A phenylalanine on a surface helix, with lysine and arginine close by, marks this site on the target, a bacterial adenine-specific DNA methyltransferase.

Target sequence: MPFYSPLRYPGGKNKLAEFIASLCVNNKINKCYVEPYAGGASVALYLLLNGYVEEVIINDYDRAIYSFWYSILNYTERFCEKIKNTEVNLANWNKFKNIHSKKEEANLFDLGFATFFLNRTNRSGIITGGPIGGMMQEGKYKIDCRFNDENLIKRIQFIAIHKKNIRLYMMDALCLIEKMQNERKVNNLFFYFDPPYYSKGPLLYMSHYEHDDHKKLSEAIKRINKSKWVVSYDNTREIRELYATCEKREYFLLHTAYKVKKGEEILFISKGLLVPDKVN

Starting binder, 89 residues: DDDDDSFDTYGIQILRQQAANHRKNFPQLAKNIERVVEALIEGGADSKGFKEAKAIIESDPSLLAKNTRKAFEMAADEAKLRRERAARQ

The predicted pose of the binder on its target:
Amino acid sequence: MPFYSPLRYPGGKNKLAEFIASLCVNNKINKCYVEPYAGGASVALYLLLNGYVEEVIINDYDRAIYSFWYSILNYTERFCEKIKNTEVNLANWNKFKNIHSKKEEANLFDLGFATFFLNRTNRSGIITGGPIGGMMQEGKYKIDCRFNDENLIKRIQFIAIHKKNIRLYMMDALCLIEKMQNERKVNNLFFYFDPPYYSKGPLLYMSHYEHDDHKKLSEAIKRINKSKWVVSYDNTREIRELYATCEKREYFLLHTAYKVKKGEEILFISKGLLVPDKVN
Amino acid sequence: DDDDDSFDTYGIQILRQQAANHRKNFPQLAKNIERVVEALIEGGADSKGFKEAKAIIESDPSLLAKNTRKAFEMAADEAKLRRERAARQ
Repeated sequence: MPFYSPLRYPGGKNKLAEFIASLCVNNKINKCYVEPYAGGASVALYLLLNGYVEEVIINDYDRAIYSFWYSILNYTERFCEKIKNTEVNLANWNKFKNIHSKKEEANLFDLGFATFFLNRTNRSGIITGGPIGGMMQEGKYKIDCRFNDENLIKRIQFIAIHKKNIRLYMMDALCLIEKMQNERKVNNLFFYFDPPYYSKGPLLYMSHYEHDDHKKLSEAIKRINKSKWVVSYDNTREIRELYATCEKREYFLLHTAYKVKKGEEILFISKGLLVPDKVN
Repeated sequence: DDDDDSFDTYGIQILRQQAANHRKNFPQLAKNIERVVEALIEGGADSKGFKEAKAIIESDPSLLAKNTRKAFEMAADEAKLRRERAARQ
């Protein structure tokens, strides 16, 4: 299977993307898919680029992530040329780390490229983390081991071919939900919500939600009655309580690079969505 | 992992995956995509076989066929570039 997203994000979402695609087929959902917490947009791209849906809406409140998507969609050739002309080394890594540290002030293109560079050169794609191979470059894998220019340029170019079928926002998720519920074709919308995990992990650079943030989100999601939706979370008691009235599926993600954890994931499902017996 | 060591160009990889994804529910579309891939590999982007196979999918108004057509230009451009490089050697 080819990789669609130029951004590295935690593995296992390929199985979820196939499951979401099966929901689209079984429910005749083929119009507009909305991802309020897009990140690497792996599911959105899987659905769009394989023709399961006509259009996707990608939203991320993180200005760095938004700037990446904005730049590859609006400055495609310039972005690809910068990939070709940028050496992948610690000097440039430090330069782009400095740009990202000022993300609220940096221009969109520079921030977008810095975000991409750090994602491709950092361990596990964690933007605020350290480089692959470490600061001394003495590790087994070096800083450039995930930076295949030619392949990454082709991914970006293929996404840009679909530019007219991609809408991009940098909105708070609650604001996006409200905006989308006012659209004329609201019945054509299918949401997948992948908010921050409830349990705190290494959150050095990620948006962090407190319990009240998750509660407000759950209330907003449960009020969606003109569109179909799915929400994924880590399987915690607190999240199960917030979505207690919703149909649910517990399952696990297989991570090809990382450990397997059974029962660690949960999906909540909007009313009237036909769900396969198996996630696969 | 995120490693690309395939003999296929990226456009060919995309088309092969689209055929595989649709084989169960849209078997004729999947066969038509596979025919485009075979014709492109055998005769290149300027071949009669590729043009004929492409035209069959281009006549299909479905969302899936329209989506598939977006990958053809990338695959065709890659094939032309590969042949131009080979001709210069």

The binder meets that phenylalanine, target F158, with its first and fourth helices. Each step edits the template, meaning the best design so far. Every structure and outcome here is computed rather than measured.

## Step 1: K70->S

Problem: Is K70->S predicted to strengthen, weaken or preserve binding?

Solution: It weakens binding, by this estimate. On helix 4, binder K70 lies against target I161 and H162. Serine touches target F158 and I161 and hydrogen-bonds to H162, but contacts with target Y52 and Q157 disappear elsewhere, perhaps outweighing the new bond. The template keeps lysine.

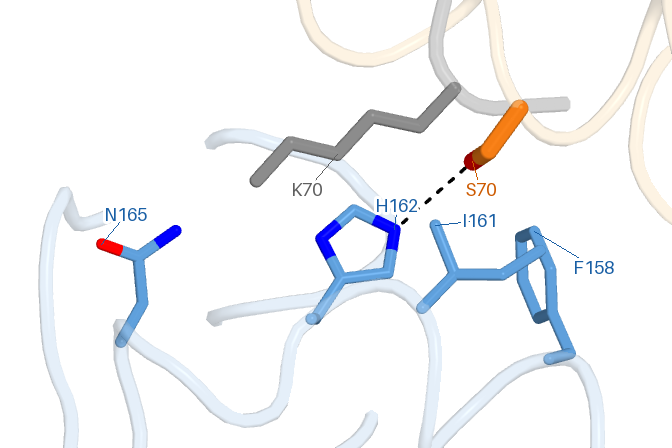
Binder K70->S, old side chain gray and new orange, with target F158, I161, H162 and N165 in blue. In every panel, a dashed line is a polar contact in that particular model; the text follows the consensus of the predictions, so the two can differ.

## Step 2: R69->K

Problem: What is your call on R69->K: keep, cut or indifferent?

Solution: Indifferent; predicted binding is about flat. Neither positive side chain makes lasting contact with the target from this helix 4 position. The template is unchanged.

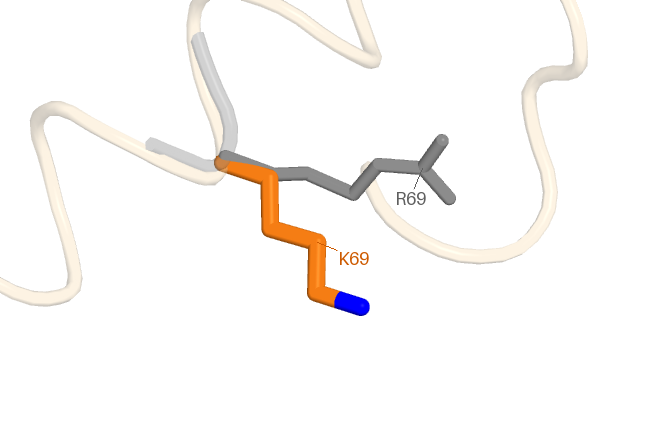
Binder R69->K, with no target residue close enough to draw.

## Step 3: Q17->E + M74->F

Problem: Would a Q17->E + M74->F variant lose its grip on the target?

Solution: No, its grip is predicted to tighten. On helix 1, binder E17 touches target M1 and P2 as glutamine does. On helix 4, F74 keeps methionine's contacts with target Q157 and F158 and adds K154 and I161. Binder Y10 also gains contact with target F158, and binder Q18 with target N50. The broad ring plausibly covers the nonpolar patch better, though neither edit is tested alone. Both enter the template.

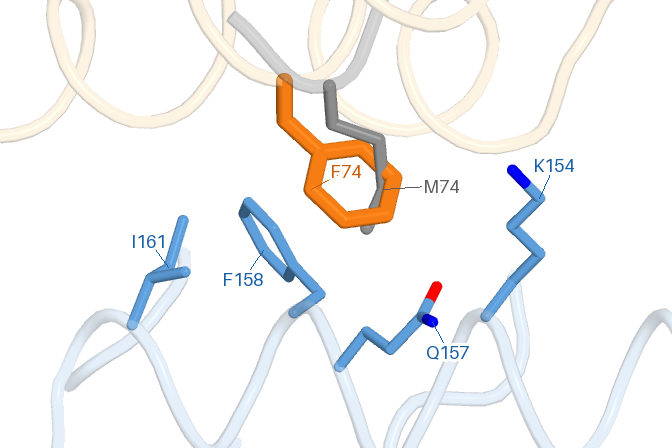
Binder M74->F with target K154, Q157, F158 and I161.

## Step 4: Y10->A

Problem: How would you characterise the outcome of Y10->A?

Solution: Predicted binding is greatly impaired. On helix 1, binder Y10 hydrogen-bonds to the backbone of target F3 and rests against K154, R155 and F158. Alanine retains only the K154 contact, and other helix 1 contacts rearrange. A methyl group seems too small to bridge the target's loop and helix. Tyrosine stays.

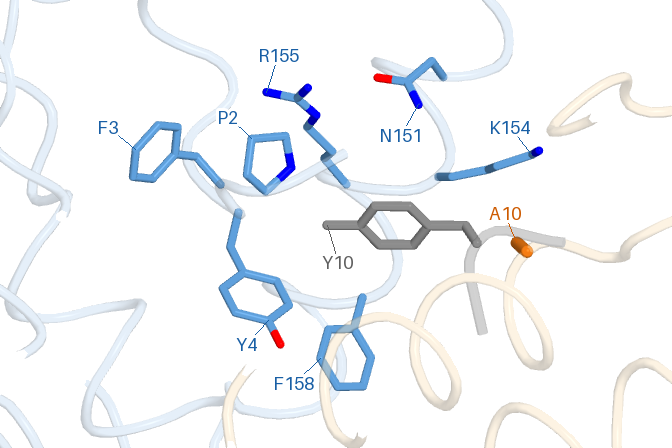
Binder Y10->A with target F3, K154, R155 and F158.

## Step 5: L64->Q + F74->D

Problem: By your estimate, does L64->Q + F74->D strengthen, weaken or preserve binding?

Solution: It weakens predicted binding sharply. On helix 4, binder Q64 keeps leucine's contact with target G51 and adds a hydrogen bond to its backbone. However, D74 loses all the ring's contacts, the binder shifts, and its Y10 loses the bond to target F3. A charge facing the nonpolar patch is the likelier cause, but the edits are not separated. Neither is kept.

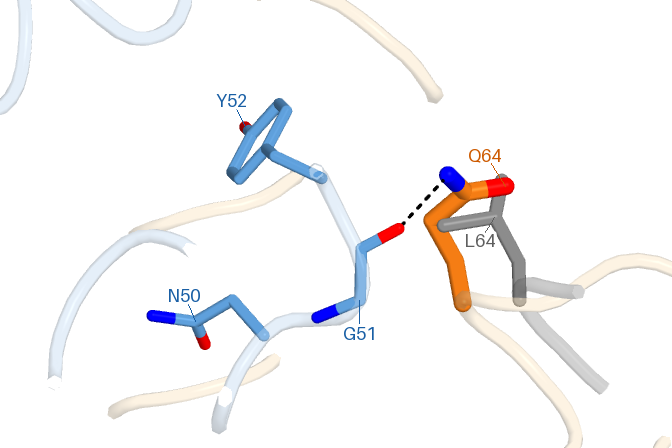
Binder L64->Q with target N50, G51 and Y52.

## Step 6: E17->P

Problem: Keep, cut or indifferent for E17->P?

Solution: Cut; predicted binding worsens greatly. Binder E17 touches target M1 and P2, whereas proline reaches only P2. Proline also lacks the backbone NH that a helix uses for hydrogen bonding, so strain in helix 1 may matter more than the lost contact.

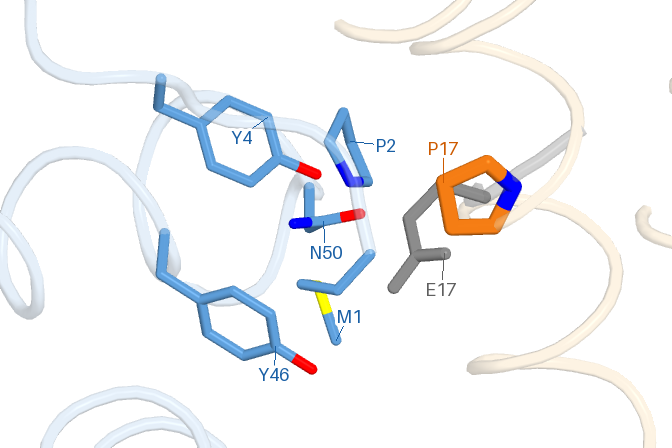
Binder E17->P with target M1, P2 and Y4.

## Step 7: I14->V

Problem: If I14->V were made, would the binder lose grip?

Solution: No, its modelled grip stays about the same. On helix 1, the shorter valine gives up target P2 but still meets Y4 and F158, which apparently suffices. The template retains isoleucine.

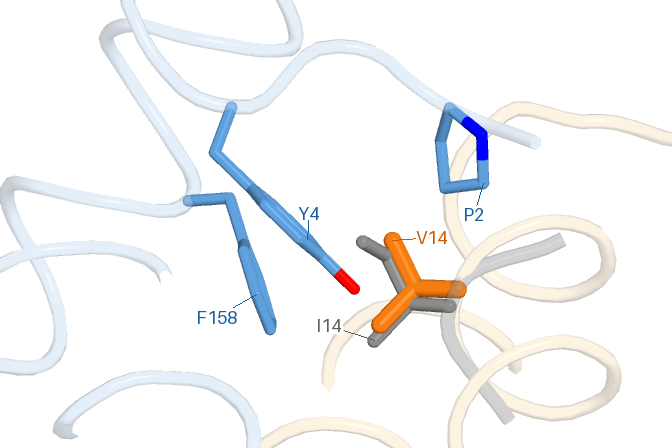
Binder I14->V with target P2, Y4 and F158.

## Step 8: H22->I + N67->Y + E78->D

Problem: What outcome do you expect from H22->I + N67->Y + E78->D?

Solution: Binding is impaired in the prediction. On helix 1, binder I22 loses histidine's hydrogen bond to the target N50 backbone and its contact with Y52. On helix 4, binder Y67 trades bonds to the backbone of target L48 and G51 for a bond to that of E54 and contact with H162. Binder D78 preserves the salt bridge to target K154.

Elsewhere, binder Y10 and I14 lose some packing, while binder R85 pairs with target E150. The lost backbone bonds may matter, but no single edit can be blamed. All are dropped.

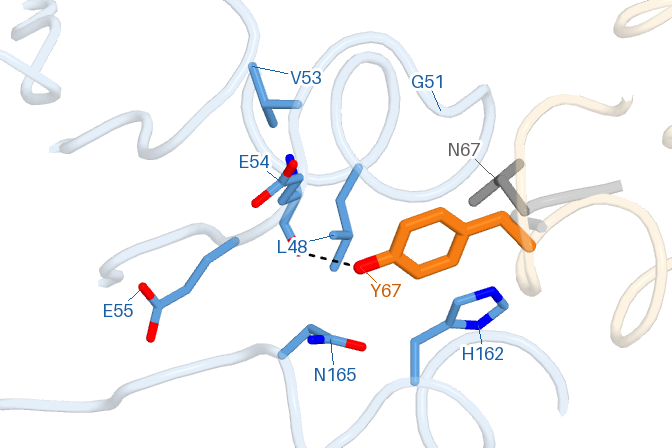
Binder N67->Y with target L48, G51, E54 and H162.

## Step 9: N67->Y + F74->P

Problem: Would you estimate that N67->Y + F74->P strengthens, weakens or preserves binding?

Solution: It weakens predicted binding severely. The binder cannot be placed reliably on the target, so there are no new contacts to interpret. Proline removes the ring and may distort helix 4, while tyrosine may disrupt asparagine's bonds to the target backbone. The template stands.

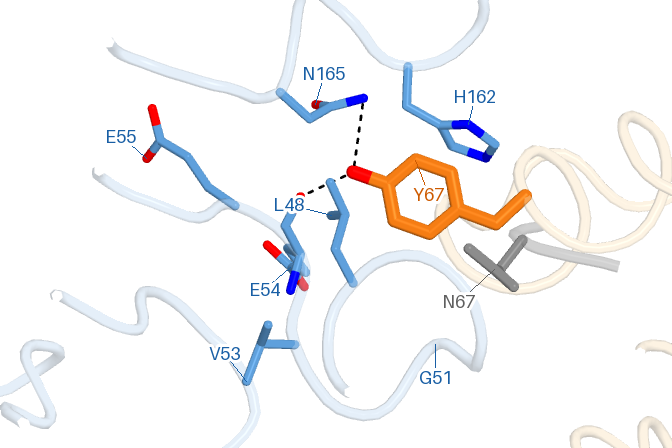
Binder N67->Y with target L48, G51, V53 and E54.

## Step 10: D1->L + Y10->F + K70->E

Problem: What is your call on D1->L + Y10->F + K70->E: keep, cut or indifferent?

Solution: Cut; predicted binding is much worse. In the binder's opening loop, D1 only grazes the target and leucine finds no stable partner. Binder F10 still meets target K154, R155 and F158, but has no hydroxyl to bond with the F3 backbone. Binder E70 stays against target H162 but loses lysine's hydrogen bond to N165. Either missing bond could contribute.

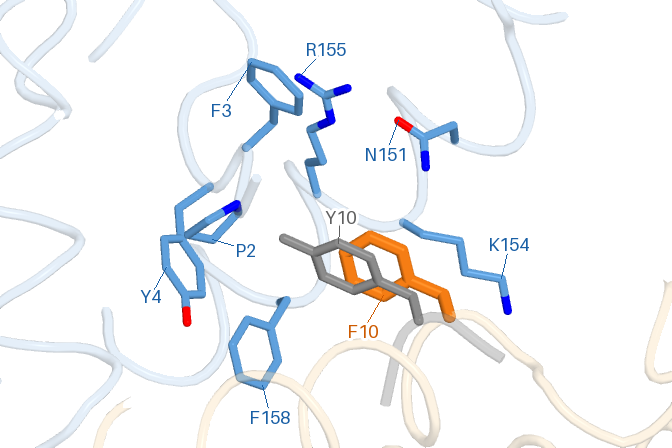
Binder Y10->F with target F3, K154, R155 and F158.

## Step 11: N67->R

Problem: Would an N67->R variant lose its grip on the target?

Solution: No, its grip is expected to tighten. Binder N67 hydrogen-bonds to the backbone of target L48 and G51. Arginine bonds to the backbone of target L48, V53 and E54 while lying against L48 and G51. Its reach and hydrogen-bond donors appear to suit these exposed carbonyls, even though binder Q18 and L64 lose some packing. R67 joins the template.

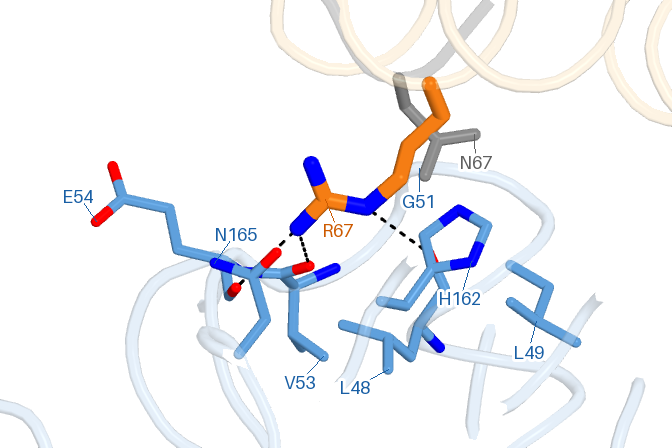
Binder N67->R with target L48, G51, V53 and E54.

## Step 12: Q18->D

Problem: How would you characterise the outcome of Q18->D?

Solution: Computed binding is heavily impaired. On helix 1, binder Q18 hydrogen-bonds to the backbone of target L49, whereas aspartate only brushes L49 and N50. Shorter and lacking a side-chain donor, it probably cannot serve a backbone carbonyl. Glutamine stays.

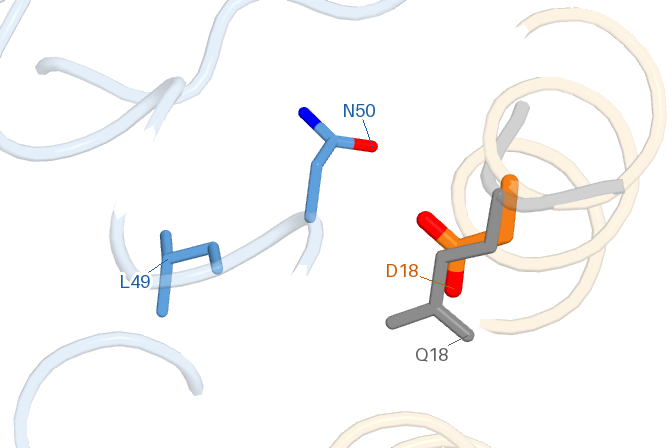
Binder Q18->D with target L49 and N50.

## Step 13: D5->E

Problem: Is D5->E predicted to strengthen, weaken or preserve binding?

Solution: It roughly preserves binding, by this estimate. Both residues give the binder's opening loop the same charge, and neither engages the target consistently. The edit is not carried forward.

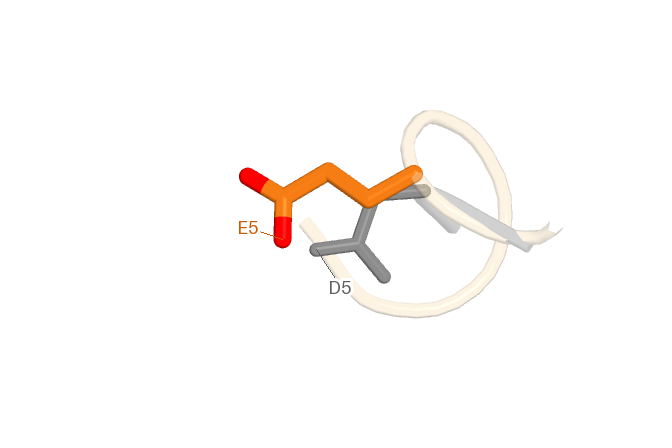
Binder D5->E, with no target residue near enough to show.

## Step 14: A45->P + R69->K + R82->L

Problem: Keep, cut or indifferent for A45->P + R69->K + R82->L?

Solution: Keep; predicted binding improves. Binder position 45 sits in a loop, and 69 and 82 on helix 4. None holds a target contact before or after, so contacts do not explain the gain. Proline might stiffen the loop, but that is conjecture, and R69->K alone is neutral on an earlier template. All three are adopted.

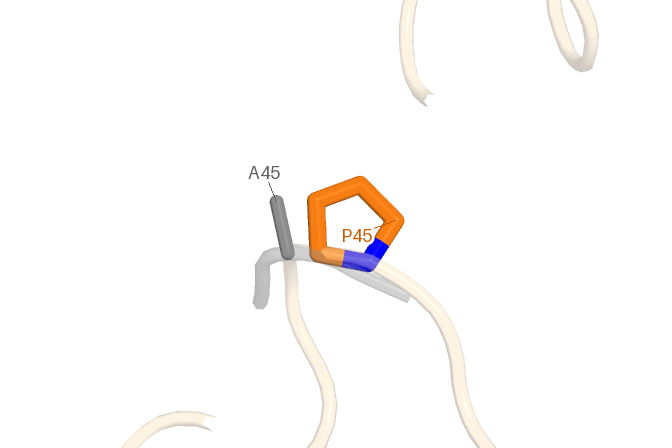
Binder A45->P, with no target residue within drawing range.

## Step 15: Q18->K + H22->N

Problem: If Q18->K + H22->N were made, would the binder lose grip?

Solution: Yes, its predicted grip loosens greatly. Binder K18 keeps the bond to the target L49 backbone, but binder N22 loses histidine's hold on target N50 and Y52. Hydrogen bonds from binder D4, N21 and R67 to target N151, N50 and V53, respectively, also vanish. Losing histidine is a plausible cause, as in step 8, though lysine's charge could contribute. Both edits are discarded.

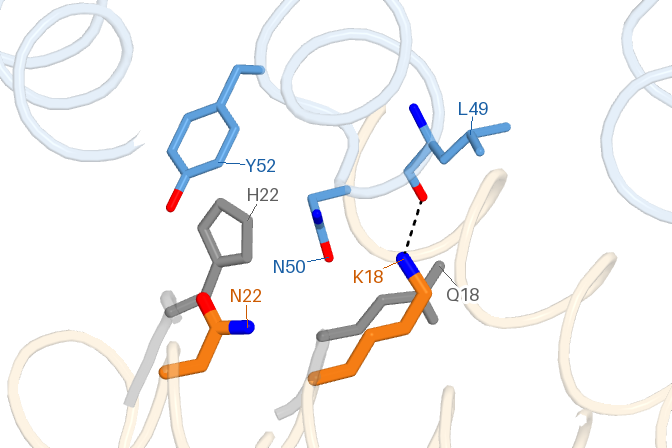
Binder Q18->K + H22->N with target L49, N50 and Y52.

## Step 16: D2->L

Problem: What outcome do you expect from D2->L?

Solution: Modelled binding is essentially unchanged. In the opening loop, binder D2 touches target F3 and forms salt bridges with R120 and R155. Leucine instead leans on target R146, and binder D4 loses its bond to target N151. Salt bridges from a possibly flexible tail may be worth little. Aspartate remains.

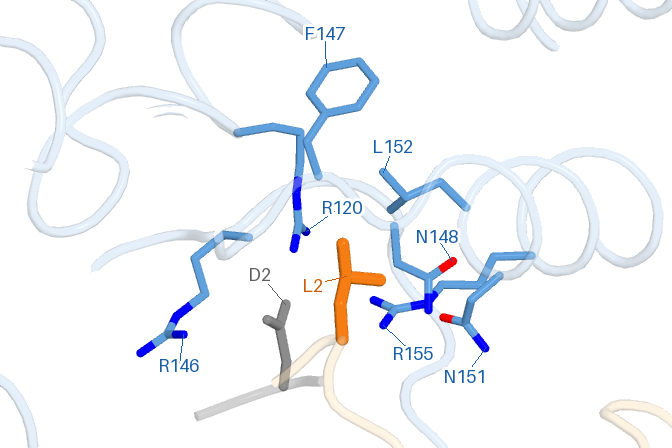
Binder D2->L with target R120, R146, N151 and R155.

## What the target wants

The best design comes from step 14 and is predicted to bind far better than the start. It carries Q17->E + A45->P + N67->R + R69->K + M74->F + R82->L.

Final sequence: DDDDDSFDTYGIQILREQAANHRKNFPQLAKNIERVVEALIEGGPDSKGFKEAKAIIESDPSLLAKRTKKAFEFAADEAKLLRERAARQ

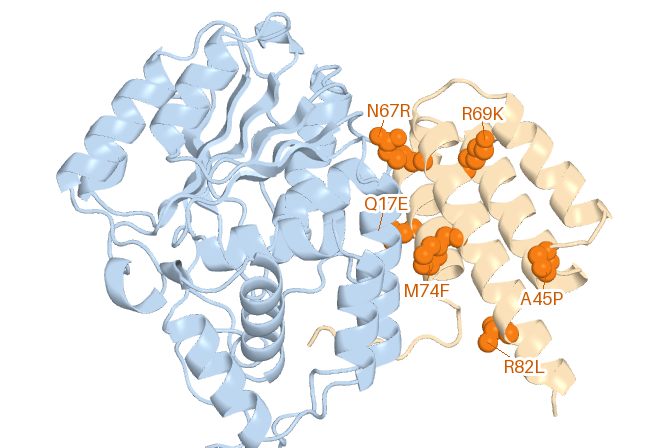
The final complex, with the target pale blue, the binder pale orange and side chains that differ from the start as orange spheres.

The predictions favour aromatic cover around target F158: phenylalanine at binder position 74, and tyrosine at 10, whose hydroxyl can also reach the target F3 backbone. Nearby, binder position 14 accepts isoleucine or valine.

Along the target backbone from L48 to E54, they favour hydrogen-bond donors with enough reach: glutamine at binder position 18, arginine at 67 and, judging only from combined edits, histidine at 22. At binder position 70, lysine fares better than serine. Single edits to the acidic opening loop make little difference.

The predictions argue against alanine at binder position 10, aspartate at 18 and proline within the contacting helices. From paired edits, they also caution against giving up the ring at 74.